Mutations in a minibinder against a DUF2795 domain-containing protein

The binder covers a surface of the DUF2795 domain-containing protein where two helical stretches meet neighboring loops. Aliphatic side chains, a phenylalanine and a histidine lie among charged and polar groups, offering both nonpolar packing and hydrogen bonds. No measurements enter this account: every structure and every effect on binding is predicted.

The target sequence is: MGVRPPSSGDDDDPESVEFGIAAVDAHLRTADLSFPATKDDVAAELGHERIPYDVHGNDVALGEMLDEVQAREFRSRQQLLNELHQPFEEYRQEHSGGMFQQVRSMLPF

The starting binder, 64 residues long, is: QSRKERIKDRFYEALQEASEAKNDESAARRALKNLEKYAEELNEPSFLSYAKEYFRAYDRAFAQ

This is the structural model for those sequences.
């Protein structure tokens, strides 16, 4: 007879604290990507990666953030991170109200 | 490379240090303090906002 109570959290897979440009940098360190690199090179290598943009683990495809970058090539990893910083911050701010939208959709009207 | 770009480089280095020390609270908090310092030197709302959220992430992780 199993008497184990239900787990109250995910203790087998600790929550990541990395989001935004920190999470992108983690992917860049394992990617086979040489600089200088074009935006198309970055998108081909990493564009499908889901990047958490906030501390709640909500994510966005890196390719979508790259579409907001005007530069078409990057001379270094640091320049790429610099260019991605603002798109991620804007995305996070625009979607901070997503919790309100979810709660509102659960109301009877 | 401009002064702002040099400070951004230091910000990203502090971010990497915080990430590498995430299981060592003392080291992580020292790196986060540097992160906040460089965000304040930049004095740009986006860097300040990012630093605050990153700090909250570590507070949550260390509070268990």
């Amino acid at each position: 007879m199993g008497v184990r109570p239900p787990s109250s959290g995910d203790d087998d897979d600790p929550e990541s604290v990395e989001f935004g440009i920190a999470a992108v940098d983690a992917h860049l360190r394992t990617a086979d990507l040489s600089f200088p690199a074009t935006k198309d090179d970055v998108a081909a290598e990493l564009g499908h990666e889901r990047i958490p943009y906030d501390v709640h683990g909500n994510d966005v495809a890196l390719g979508e953030m790259l579409d907001e970058v005007q530069a078409r090539e990057f001379r270094s990893r640091q320049q790429l991170l610099n260019e991605l910083h603002q798109p991620f911050e804007e995305y996070r701010q625009e979607h901070s109200g997503g919790m309100f939208q979810q709660v509102r959709s659960m109301l009877p009207f | 490379q401009s002064r702002k770009e040099r400070i951004k480089d230091r910000f990203y280095e502090a971010l990497q240090e915080a990430s590498e020390a995430k299981n060592d609270e003392s080291a992580a908090r020292r790196a986060l303090k540097n992160l906040e310092k460089y965000a304040e030197e930049l004095n740009e709302p986006s860097f300040l906002s990012y630093a605050k959220e990153y700090f909250r992430a570590y507070d949550r992780a260390f509070a268990q």

From the binder's first helix, Tyr12 lies against target Ile21, Gln78, Leu81 and Asn82, and Leu15 against target Ile21 and Ala22. Its third helix runs from target His85 and Glu89 to the loop carrying Val17 and Phe19. Midway along, binder Tyr50 hydrogen bonds to the target backbone at Phe19 and Ala22. Mutations always refer to the binder, and each design is built on the best design so far.

The first design models A57L, which appears to impair binding severely relative to the start. Binder Ala57 rests on target Val17, whereas the leucine variant cannot be placed reliably on the target. There is probably room for a methyl group against this loop but little more, so alanine stays.

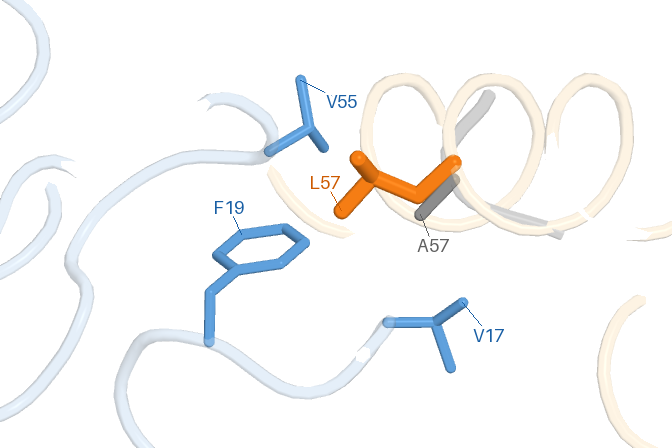
A57L beside target Val17, Phe19 and Val55, with the old side chain gray, the new one orange and target residues blue. In every panel, a dashed line is a polar contact in that particular model; the discussion ignores those that don't recur across predictions.

Modeling suggests that with S46L the binder gains a great deal of affinity. Binder Ser46, on the third helix, hydrogen bonds to target His85 and touches Glu89. Leucine gives up that bond and lies across target His85, Gln86 and Glu89, while binder Tyr50 loses contact with His85. Covering the histidine ring and the nonpolar stems of its neighbors plausibly outweighs both losses. S46L is carried forward.

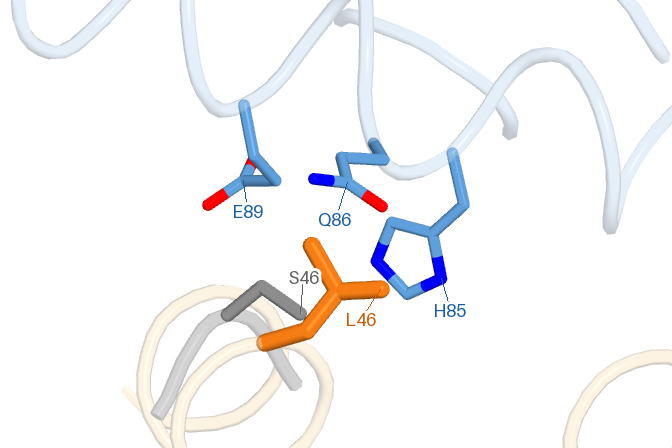
S46L with target His85, Gln86 and Glu89.

Q16L with E20Q, compared with the best design so far, produces much looser predicted binding. On the first helix, Gln16 only grazes target Asp25, Arg29 and Arg77, and Glu20 grazes Arg29. The new leucine meets Asp25, but the new glutamine finds no steady partner, and binder Ser19 loses a hydrogen bond to Arg29 as packing changes elsewhere. A greasy group beside an aspartate could be responsible, as could the loss of an acid near an arginine. Neither mutation is kept.

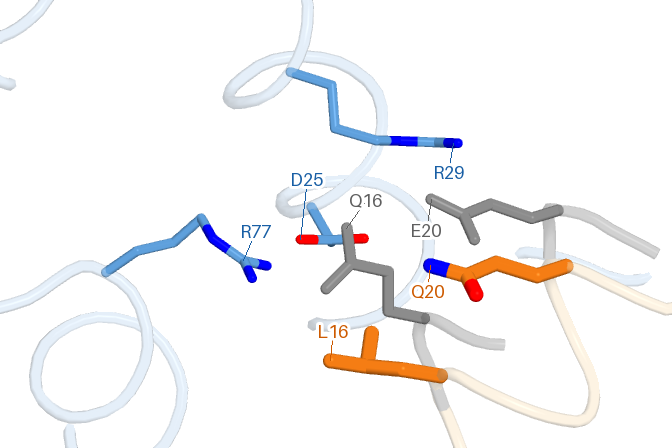
Q16L and E20Q with target Asp25, Arg29 and Arg77.

The Y54L variant shows sharply reduced binding in the model. Binder Tyr54, on the third helix, spans target Val17, Phe19 and Ala22, and with leucine no dependable complex emerges. In this background the broad ring seems to supply packing the binder cannot spare, and the mutation is set aside.

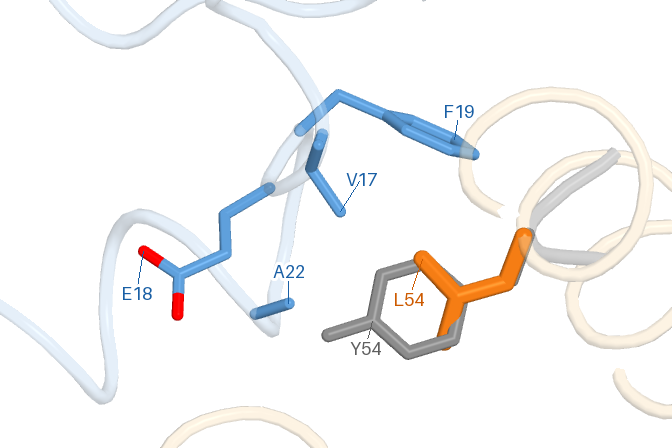
Y54L with target Val17, Glu18, Phe19 and Ala22.

The E53D variant's predicted affinity is far lower than that of the best design so far. Binder Glu53 reaches from the third helix to lie against target Phe19, Val55 and Arg92. Aspartate forms a salt bridge with Arg92, but the packing disappears and the binder shifts. Since the charge is the same, glutamate's extra methylene is probably what matters.

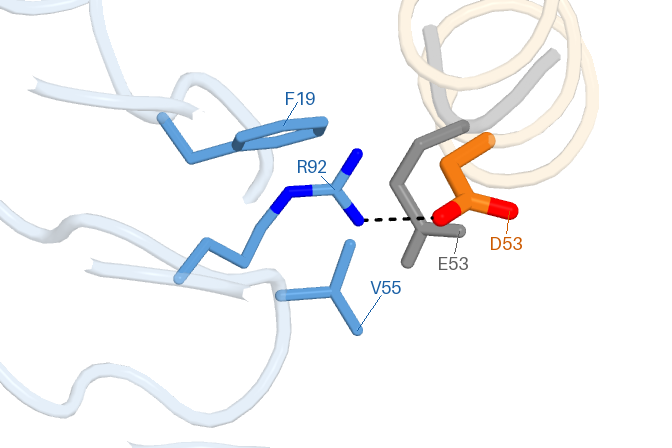
E53D with target Phe19, Val55 and Arg92.

If E53F is introduced instead, binding is expected to weaken greatly. The glutamate's contacts with target Phe19, Val55 and Arg92 give way to an uncertain arrangement of the whole binder. A ring might seem suited to those nonpolar neighbors, but it may be too bulky, and it offers the arginine no countercharge.

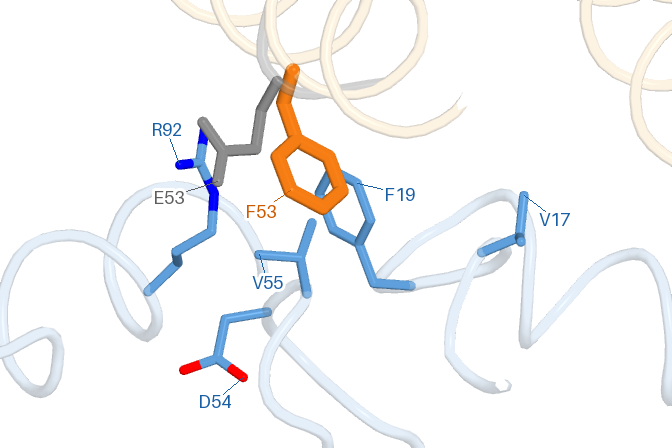
E53F with target Phe19, Asp54, Val55 and Arg92.

The next design models S49E with E53V, and the pair appears to damage binding badly. Binder Ser49 hydrogen bonds to target Glu89 and Arg92, a turn away from binder Glu53, and the double mutant has no trustworthy placement. The new glutamate may repel Glu89, and valine may be too short to replace Glu53, but the effects cannot be separated. Both original residues stay.

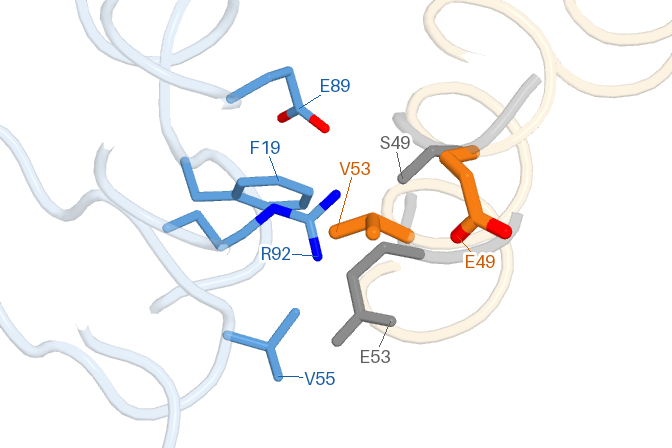
S49E and E53V with target Phe19, Val55, Glu89 and Arg92.

With L46M, modeling suggests, the binder loses much of its affinity. Binder Leu46 covers target His85, Gln86 and Glu89, while methionine leaves the binding mode unresolved. As both serine and methionine fare worse here, I suspect leucine's compact, branched shape counts alongside its hydrophobicity.

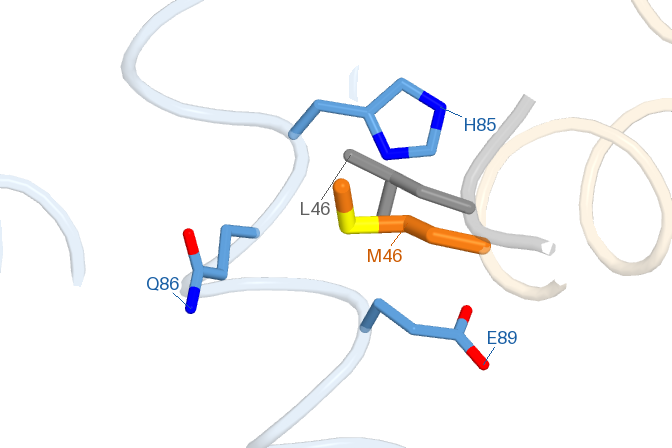
L46M with target His85, Gln86 and Glu89.

F47S produces far looser computed binding than the best design so far. Binder Phe47 leans on target His85 next to binder Leu46, and the serine variant does not settle convincingly on the target. Removing the ring likely uncovers the histidine and may also loosen the binder's own helical packing.

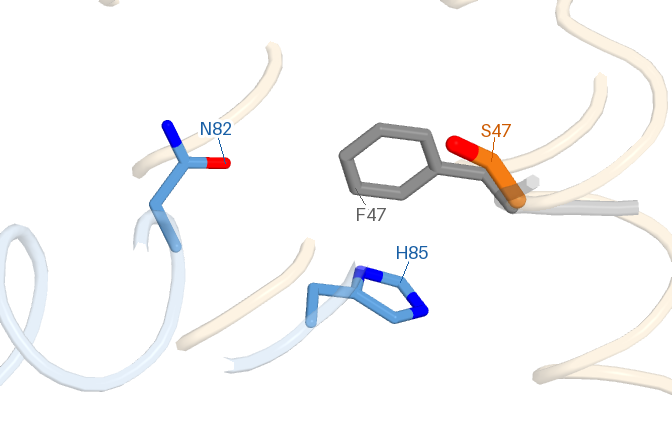
F47S with target Asn82 and His85.

The R60E variant shows greatly reduced predicted binding. Binder Arg60, near the end of the third helix, only brushes target Val55, yet glutamate leaves no credible complex. That slight contact does not explain the result, though an added negative charge may be unwelcome near a target rich in acidic residues.

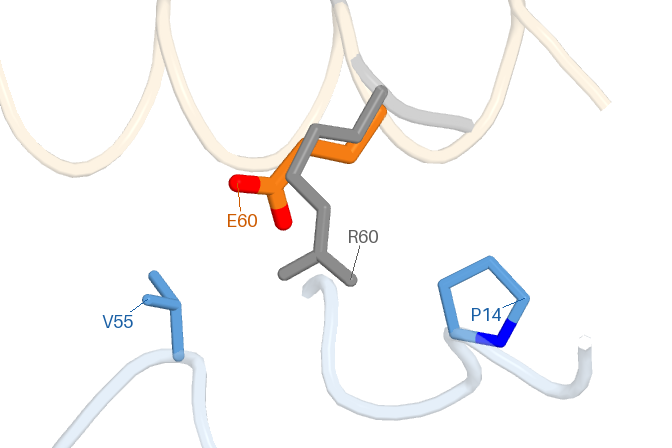
R60E with target Pro14 and Val55.

For E13K, modeled affinity is much lower than for the best design so far. Binder Glu13, on the first helix, skims target Gln78, and lysine makes no lasting contact. Elsewhere, binder Ser19 loses its hydrogen bond to target Arg29, and binder Tyr50 returns to target His85. The cost may be indirect, since the local contacts hardly account for it.

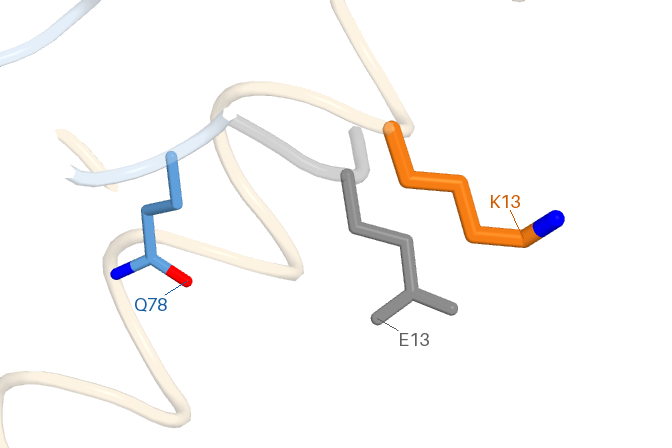
E13K with target Gln78.

If Q16S and Y54L are introduced together, binding is predicted to improve greatly. Where binder Gln16 only grazes the target, Ser16 hydrogen bonds to its Asp25, a natural pairing of hydroxyl and carboxylate. Binder Leu54 keeps the tyrosine's contact with target Phe19 but drops Val17 and Ala22. Because Y54L alone does badly on the same parent, Q16S makes the difference, perhaps by anchoring the first helix. Whether leucine beats tyrosine once that serine is present is untested. Both mutations are carried forward.

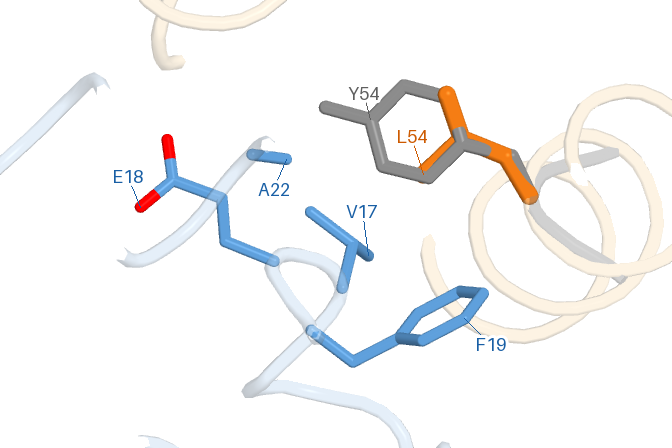
Y54L, one mutation of the pair, with target Val17, Glu18, Phe19 and Ala22.

Modeled next is Y12T with S16R, which appears to impair binding heavily. Binder Tyr12 nestles among target Ile21, Gln78, Leu81 and Asn82 and hydrogen bonds to Asn82 and His85, while binder Ser16 holds target Asp25. The variant cannot be positioned with any certainty. Threonine lacks the tyrosine's reach, and arginine may crowd the serine's site despite its complementary charge, so either could be at fault.

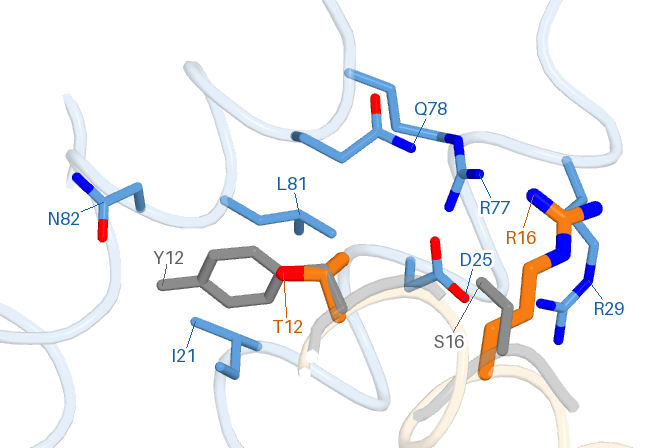
Y12T and S16R with target Ile21, Asp25, Arg29, Gln78, Leu81 and Asn82.

Modeling suggests that with K8R the binder retains about the same affinity. Lysine and arginine at this first-helix position both make only glancing contact with target Asn82, as fits a conservative swap at the rim. Binder Lys8 stays.

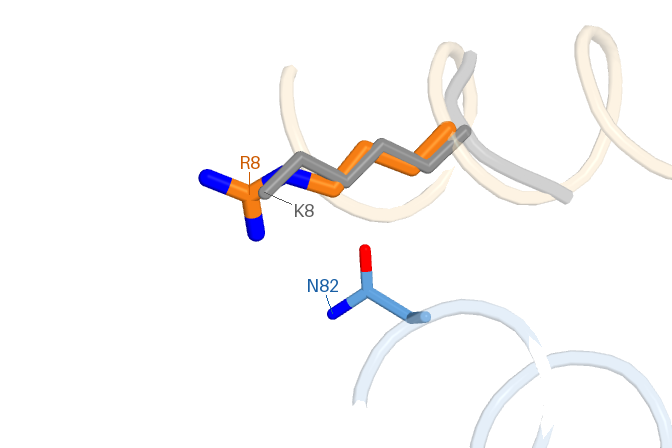
K8R with target Asn82.

A61K, compared with the best design so far, produces tighter predicted binding. Binder Ala61, toward the end of the third helix, scarcely reaches target Val17, whereas lysine lies against it, although binder Phe11 loses a contact with target His85. The lysine's methylenes presumably cover the valine while its charge stays in water. A61K is carried forward.

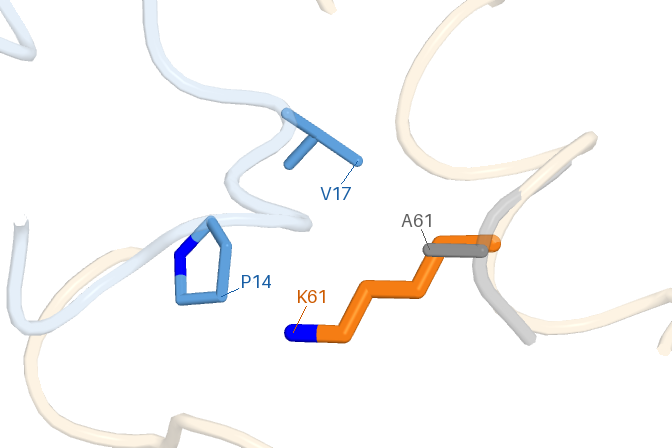
A61K with target Pro14 and Val17.

The L54E variant shows much weaker binding in the model. Binder Leu54 sits on target Phe19, and glutamate yields no well-defined complex. Both tyrosine and leucine can offer that ring a nonpolar face, whereas a carboxylate would probably shed water there without gaining a partner.

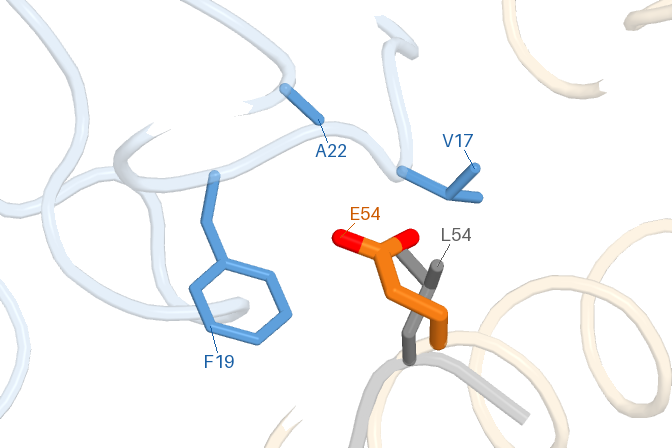
L54E with target Val17, Phe19 and Ala22.

With L15F and S49A together, computed affinity is far below that of the best design so far. Binder Leu15 fits against target Ile21 and Ala22, while binder Ser49 now only brushes target Glu89 and Arg92. The variant's position on the target is unreliable. Crowding by the larger phenylalanine is my guess, but neither mutation is tested alone.

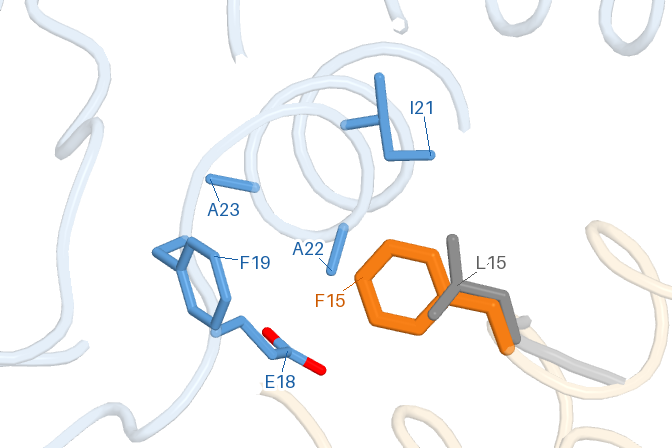
L15F with target Glu18, Phe19, Ile21, Ala22 and Ala23.

If L15E is introduced, binding is expected to fall steeply. The leucine's fit against target Ile21 and Ala22 is replaced by no convincing arrangement. This single mutation argues that the position needs a nonpolar side chain, since neither target side chain can compensate a buried charge.

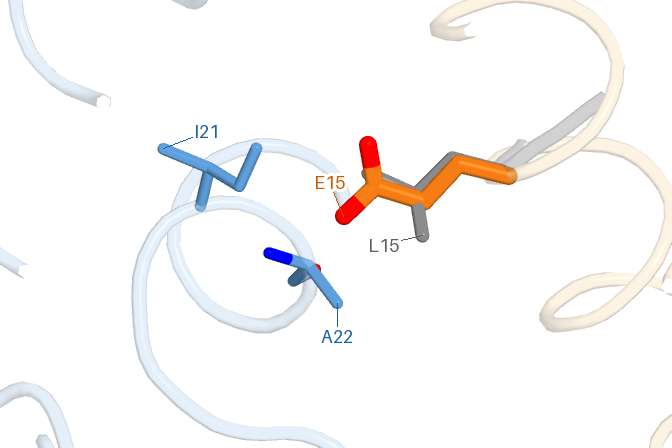
L15E with target Ile21 and Ala22.

The best design overall carries Q16S, S46L, Y54L and A61K. It is predicted to bind far better than the start, and its interface is modeled with confidence.

Its sequence is: QSRKERIKDRFYEALSEASEAKNDESAARRALKNLEKYAEELNEPLFLSYAKELFRAYDRKFAQ

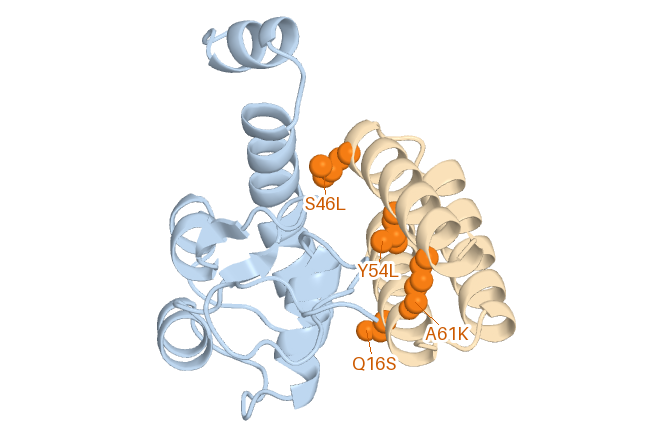
The whole final complex, with the target pale blue, the binder pale orange and side chains that differ from the start as orange spheres.

The predictions favor a binder that lays closely sized side chains from two helices across this surface. On the first helix, that means Tyr12 among target Ile21, Leu81 and Asn82, Leu15 on target Ile21 and Ala22, and a small hydrogen bond donor, Ser16, facing target Asp25. On the third, Leu46 and Phe47 cover target His85, and Glu53 has the length to meet target Phe19, Val55 and Arg92. Binder Tyr50 keeps its hydrogen bonds to the target backbone, though it is never varied. Target Phe19 also favors a nonpolar partner at binder position 54, where leucine succeeds only alongside Ser16, and target Val17 suits the binder's small Ala57 and long Lys61.

The predictions disfavor acids at binder positions 15 and 54, extra bulk at 57, methionine at 46, loss of the ring at 47, and a shorter or aromatic residue at 53. They also argue against reversing the charge of binder Glu13 or Arg60, however little those residues seem to touch the target.